Mutating a nanobody against a Tse2 toxin domain protein

The target is a Tse2 ADP-ribosyltransferase toxin domain-containing protein.

Target sequence: MSLVKRFNIFPRTLYRVQPKIAVNLRNYETQMALGRTSYDLKTVNGLVMPAVGEEFIGPNGMSLRPATDKMIGILKEFKGEPRVYAMLEGSPVPAGLVVLHEHSDHYSLQTSEPITLDALNAKMTEFLKTIPSQTREQFFAQMADEDDQDN

Starting nanobody, numbered sequentially along the chain: QVQLQESGGGLVQAGGSLRLSCTTSGFPAAFLPVSWFRQAPGEEREFVGAISAARGRTDYADSVKGRFTISRDNAKNTFYLQMNSLKTEDTAVYYCAASRRLTLLSRSESKYKYWGQGTQVTVSS

Backbone model:
């Protein structure tokens, strides 16, 4: 059984794919009201709560992935013109946020303290503004060079 | 494809300063490790210094450490080599080189796939 691990420094290069800079994490209750099955987090009394404990119990933040075949597949199927935001290995996680390694190649950026969803979205949006991004095509070009093993 | 063009070379007196530029296109500068190399007539090309992607970690040859500084301006897609306290031994054609391998920081020219045409720096006594 894999345990959830928590980091204040990005443990590896992780990517976030979004169509726009603004972060709009999907609240479970809102998604249920729209008849949808996917969500990013739940709230308790209007607050997103930090995840505690040693096991993964459900989504609670912004999904992040390393550059794996699964990530590439998701990006190939992404509609429109997404941006790929790169959180480079060894860079600091912003204050009030934490990175979780939940299982396999699944990571997430989550709150480390109780916070409203609007404040969390704003904080994460400001973070994405500070990091580099690339187009889907540029990401694939980078991956081709990485797989080339020409070092 | 990544394209590189050096500029800013010229004639300078020993002890002087010069700033070289390397303008990149075809890929965001924030994701490009870049290195500078130089070659004097009749010599093998030698490593000058390198800067990694985004976080800007640097490495310099011992012969230029403390005198040369690499920097980047991601908004202008430009890398710079600031050369201070120039010596006649610094006379060479200077090349910038790049890779799309995000974490690369290497002294080996074989690790860099994309190259500029070079710019001449001549240091007179």
């Amino acid at each position: 059984m894999s345990l959830v691990k928590r980091f204040n420094i990005f443990p590896r290069t992780l990517y976030r794919v979004q169509p726009k800079i603004a972060v709009n994490l999907r609240n479970y209750e809102t998604q249920m009201a729209l008849g949808r099955t996917s969500y990013d987090l739940k709230t308790v009394n209007g607050l997103v709560m930090p995840a505690v404990g040693e096991e993964f119990i459900g989504p609670n933040g912004m999904s992040l992935r390393p550059a794996t075949d699964k990530m590439i597949g998701i990006l190939k199927e992404f509609k429109g013109e997404p941006r790929v935001y790169a959180m480079l290995e060894g860079s600091p996680v912003p204050a009030g946020l934490v990175v979780l390694h939940e299982h396999s190649d699944h990571y997430s950026l989550q709150t480390s303290e109780p916070i409203t969803l609007d404040a969390l979205n704003a904080k994460m949006t400001e973070f994405l503004k500070t990091i580099p991004s690339q187009t889907r095509e540029q990401f694939f070009a980078q991956m081709a060079d990485e797989d080339d093993q020409d070092n | 494809q990544v394209q590189l063009q050096e500029s800013g070379g010229g004639l300078v007196q020993a002890g002087g300063s010069l700033r070289l530029s390397c303008t990149t296109s075809g890929f965001p500068a924030a994701f490009l490790p870049v290195s500078w190399f130089r070659q004097a007539p009749g010599e093998e090309r030698e490593f000058v210094g390198a800067i990694s992607a985004a976080r800007g970690r640097t490495d310099y040859a011992d012969s230029v450490k403390g005198r040369f500084t690499i920097s980047r301006d991601n908004a202008k897609n430009t890398f710079y080599l600031q050369m201070n306290s120039l010596k006649t031994e610094d006379t060479a054609v200077y090349y910038c080189a790049a890779s799309r391998r995000l974490t690369l920081l290497s002294r080996s020219e074989s690790k860099y796939k994309y190259w500029g045409q070079g710019t001449q720096v001549t240091v007179s006594s």

All structures and binding outcomes here come from computation, and none has been measured.

The first variant carries F31H in the binder's CDR1 loop, where the phenylalanine rests against target A86, P132, S133 and Q134. The predicted interaction with the target suffers, and the starting design remains the incumbent, the best so far. The variant has no reliable placement, but histidine is smaller and more polar, so it probably covers this patch less well.

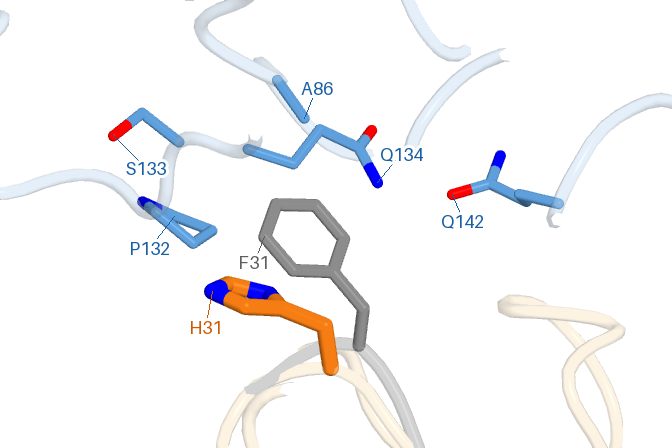
F31H overlaid on the earlier pose near target A86, P132, S133 and Q134, with the old side chain gray, the new one orange and target residues blue. Only one of the repeated predictions is pictured each time, with dashes for its possible hydrogen bonds; the text counts only contacts that most of the models share.

In S52T+R57S+T103R, the original CDR2 residues S52 and R57 have no lasting target contact, while T103 in CDR3 grazes target E146. Predicted binding goes up, and all three mutations enter the incumbent. R103 forms a salt bridge with target E89, while T52 and S57 remain unengaged. The new charge pair is the likeliest cause, though it is not tested alone.

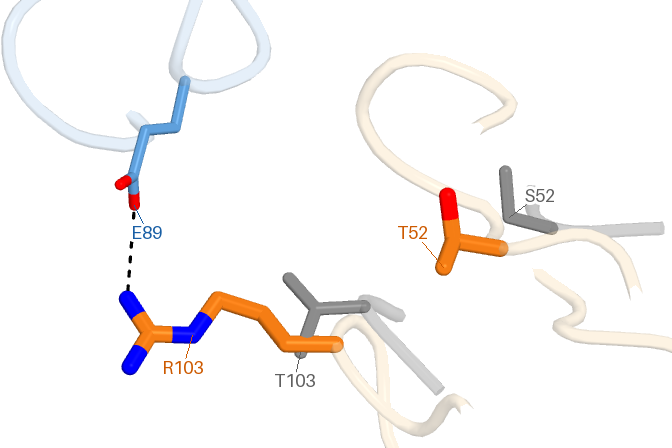
T103R and S52T, with target E89.

A30N+R100N+K111T replaces an alanine lying against target P132, an arginine that touches target A141 and pairs with D145, and a lysine with no steady partner. Once these mutations are made, the modelled interaction is severely undermined, and the incumbent stays. The new contacts are uncertain. Neutral asparagine cannot keep the salt bridge at position 100, but the other mutations may share the blame.

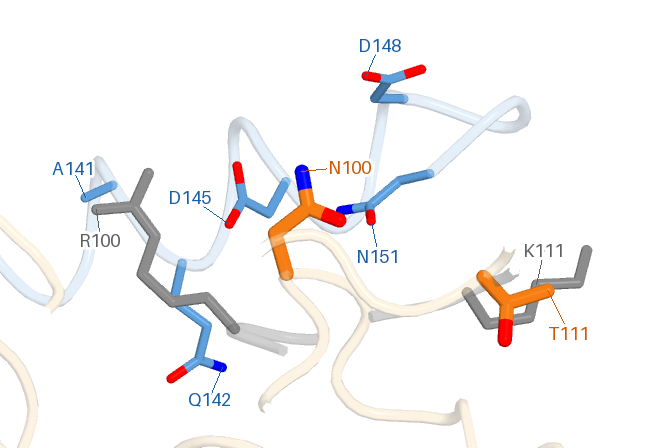
R100N and K111T overlaid on the earlier pose, near target A141, D145, D148 and N151.

F27T+S99Y+L102I spans two binder loops. F27 leans on target Q138, S99 has no stable contact, and L102 touches target L88 while its backbone hydrogen-bonds to target E146. The prediction is a large impairment, so the variant is dropped. No trustworthy complex emerges. A lost ring at 27, added bulk at 99 or branching near the backbone at 102 could each disturb the fit.

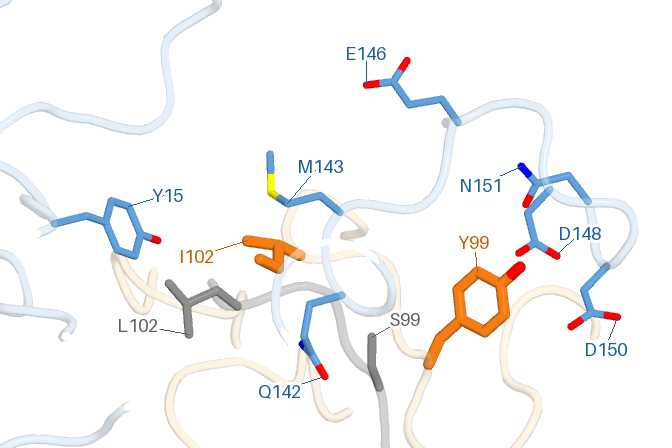
L102I and S99Y, with target residues including Y15, Q142, M143 and E146.

R101M+R103D+S110T lies wholly in CDR3. R101 runs along target D145 and E146, R103 bridges to target E89, and S110 has no regular partner. The computed interaction suffers, and the incumbent is kept. The binding geometry is unresolved, but charge offers an explanation: two positive side chains leave an acidic surface, and a negative one replaces the partner of target E89.

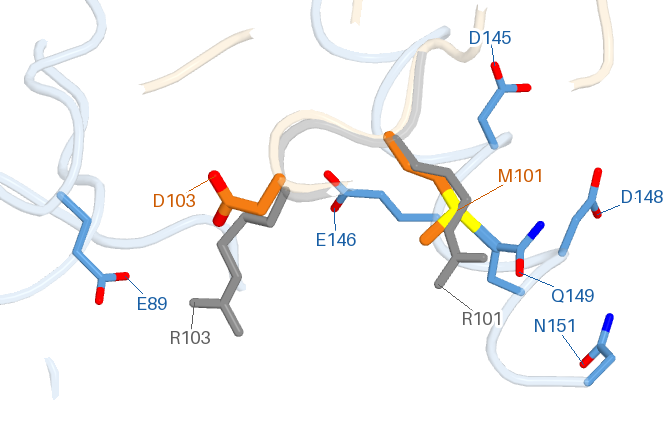
R101M and R103D, with target residues including E89, D145 and E146.

S108E changes a CDR3 serine that makes no sustained contact with the target. Predicted binding is about level with the incumbent, which keeps its serine. The glutamate finds no partner either, suggesting that a negative charge is tolerated away from the interface.

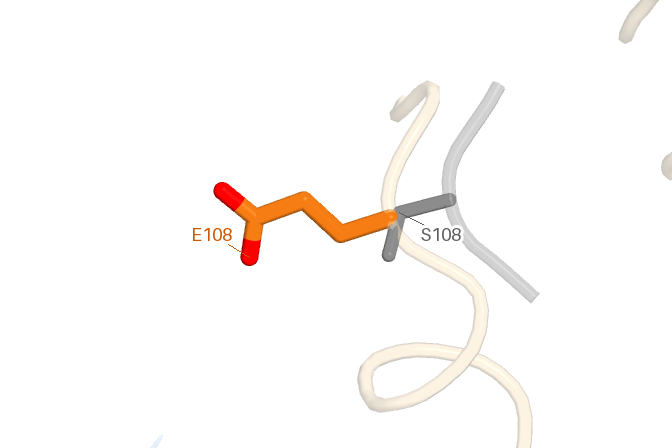
S108E, with no target residue near enough to draw.

F27Q+L102Y+K113S revisits F27, on target Q138, and L102, on target L88 and E146. It also replaces K113, which forms salt bridges with target D145 and D148. With these mutations, the expected interaction is greatly weakened, and none is kept. The variant cannot be placed with confidence. Serine removes the charge at 113, glutamine gives up a ring, and tyrosine may be too large for position 102, but their effects cannot be separated.

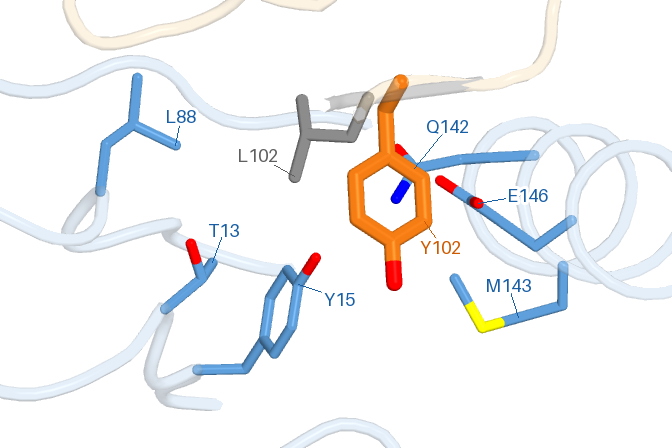
L102Y overlaid on the earlier pose, among target T13, Y15, L88, Q142, M143 and E146.

P28I+R55N+R100H alters every binding loop. P28 sits against target Q138, R55 touches target G90 and hydrogen-bonds to its backbone, and R100 meets target A141 and D145. A severe impairment is predicted, and the incumbent stands. New contacts cannot be assigned. Histidine is shorter than arginine and mostly neutral, so, like asparagine before it, it probably loses the bridge to target D145, though the other mutations may matter as much.

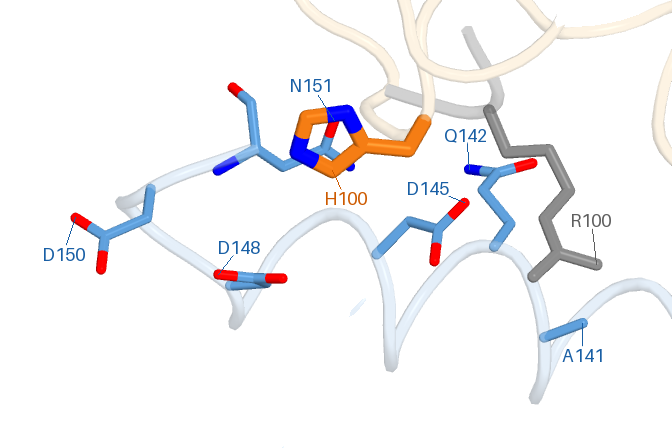
R100H overlaid on the earlier pose, near target A141, Q142, D145 and D148.

K113T changes only the lysine that pairs with target D145 and D148. The predicted interaction suffers badly, so the lysine is retained. Although no dependable pose results, this variant isolates the position. Short, neutral threonine presumably cannot engage the aspartates, and the same loss could account for much of the earlier result involving K113S.

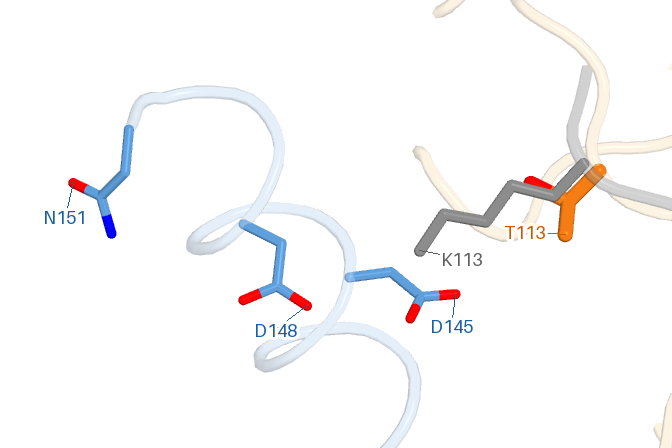
K113T, with target D145, D148 and N151.

P28N replaces the CDR1 proline beside target Q138. Computed binding falls far below the incumbent's, and the proline stays. Where the variant would sit is unclear. Proline restricts the backbone as well as offering a nonpolar ring, so it may hold CDR1 in shape, a role that isoleucine would also struggle to fill.

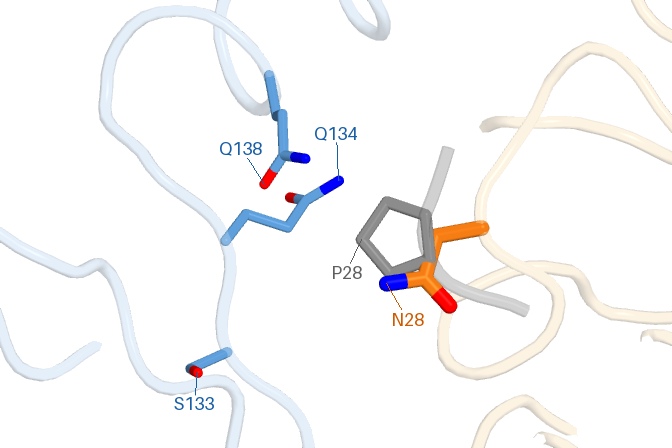
P28N, with target S133, Q134 and Q138.

P28S+F31Q+K111N changes that same proline on target Q138, the phenylalanine covering target A86 and P132 through Q134, and the unengaged K111. Once they are replaced, the modelled interaction is sharply undermined, and the variant is set aside. It has no well-defined pose. The result agrees with the single mutations at 28 and 31, suggesting that polar side chains substitute poorly for these rings.

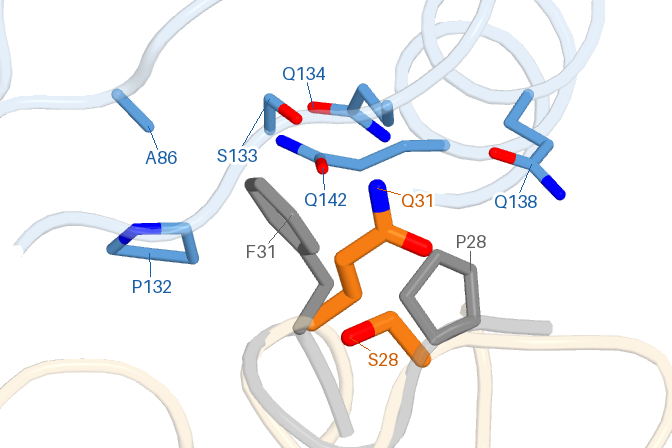
F31Q and P28S overlaid on the earlier pose, near target A86, P132, S133, Q134 and Q138.

F31N+R101Y+K111S takes the phenylalanine off that same patch, removes the arginine beside target D145 and E146, and again changes K111. The prediction is a major impairment, leaving the incumbent in place. There are no reliable contacts to inspect. Asparagine follows the pattern of polar replacements at 31, and losing the charge at 101 may add to the cost.

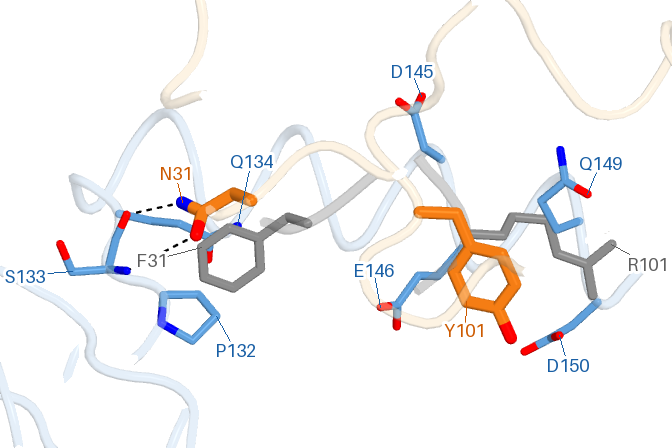
F31N and R101Y, with target residues including P132, S133, Q134, D145 and E146.

S110L substitutes leucine for a CDR3 serine with no persistent target contact. The predicted interaction is essentially unaffected, and the mutation is not adopted. L110 also stays off the target. Binder R101 gains a salt bridge with target E146, a reminder that an extra modelled contact need not improve the outcome.

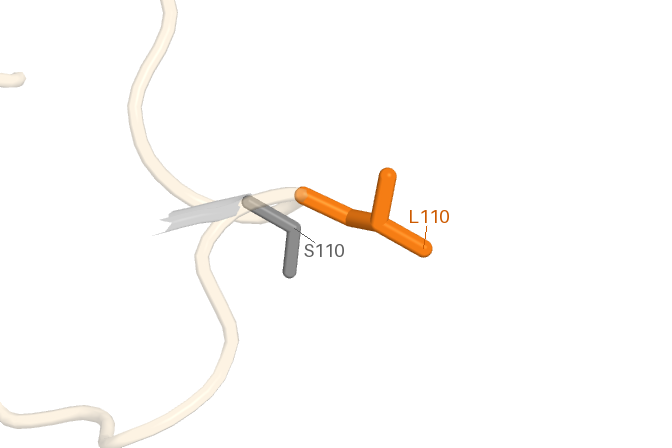
S110L, with no target residue within drawing range.

R55H replaces the CDR2 arginine that lies against target G90 and hydrogen-bonds to its backbone. Predicted binding goes up, and this variant becomes the incumbent. H55 still touches target G90 but loses the hydrogen bond, so the contacts do not explain the gain.

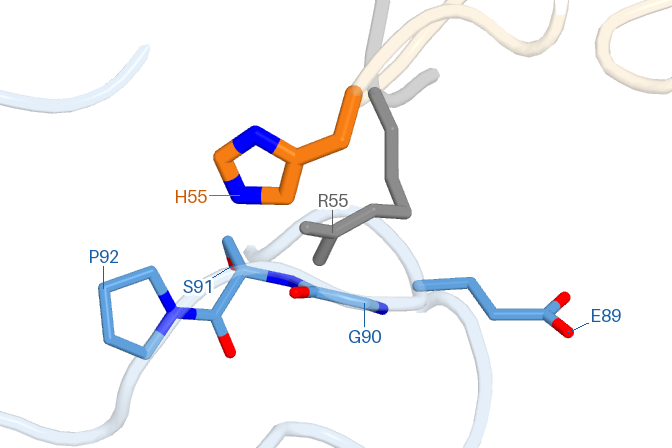
R55H, with target E89, G90, S91 and P92.

P33S+H55R+G56N returns arginine to the position where histidine touches target G90, and changes P33 and G56, neither of which holds a target contact. Once these mutations are made, the computed interaction is greatly strengthened, and all three are kept. R55 now lies against target E89 and G90, joining E89 through both a salt bridge and a hydrogen bond between backbones. Binder L102 also gains contact with target Q142. S33 and N56 have no steady partners, yet they are the only differences from the earlier incumbent with R55. Replacing proline or glycine changes the shapes a backbone can take, so one or both mutations probably reposition the loops to the arginine's advantage.

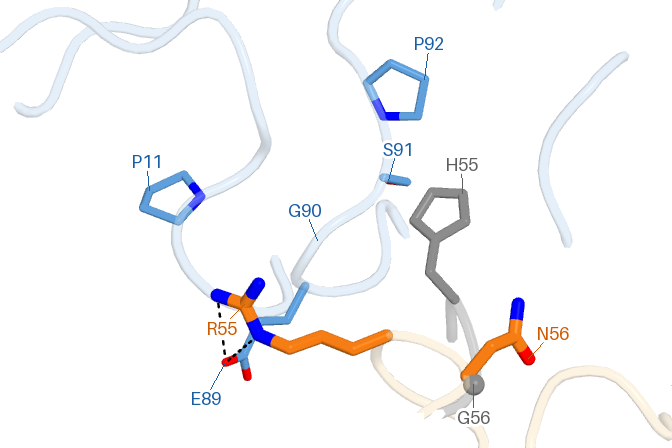
H55R and G56N, with target P11, E89, G90, S91 and P92.

This is the best design overall. It differs from the start by P33S+S52T+G56N+R57S+T103R and is predicted to bind far better, with a confidently modelled interface.

Final sequence: QVQLQESGGGLVQAGGSLRLSCTTSGFPAAFLSVSWFRQAPGEEREFVGAITAARNSTDYADSVKGRFTISRDNAKNTFYLQMNSLKTEDTAVYYCAASRRLRLLSRSESKYKYWGQGTQVTVSS

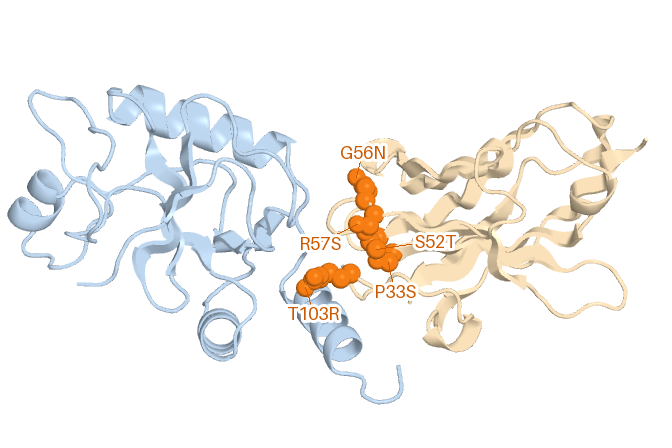
The whole final complex, with the target pale blue, the binder pale orange and side chains that differ from the start as orange spheres.

The predictions favor a binder that meets this target's acidic residues with long, positive side chains. Binder R55 and R103 pair with target E89, R100 with target D145, and K113 with target D145 and D148, while R101 lies along target D145 and E146. Binder K111 also reaches the backbone of target N151 in the final model. The choice at 55 appears to depend on context: histidine outperforms arginine alongside P33 and G56, but the best design has arginine with S33 and N56.

The predictions also favor keeping the nonpolar contacts: binder F27 and P28 on target Q138, A30 on target P132, aromatic F31 across target A86, L88 and P132 through Q134, and L102 against target T13 and Q142. Single mutations give the clearest evidence for keeping P28, F31 and K113, while the case for F27, A30 and positions 100 through 103 rests on contacts and combined mutations. The changes to avoid are polar replacements for the CDR1 rings and loss or reversal of positive charge where CDR3 faces the target. The substitutions tried alone at 108 and 110, away from the interface, make little predicted difference.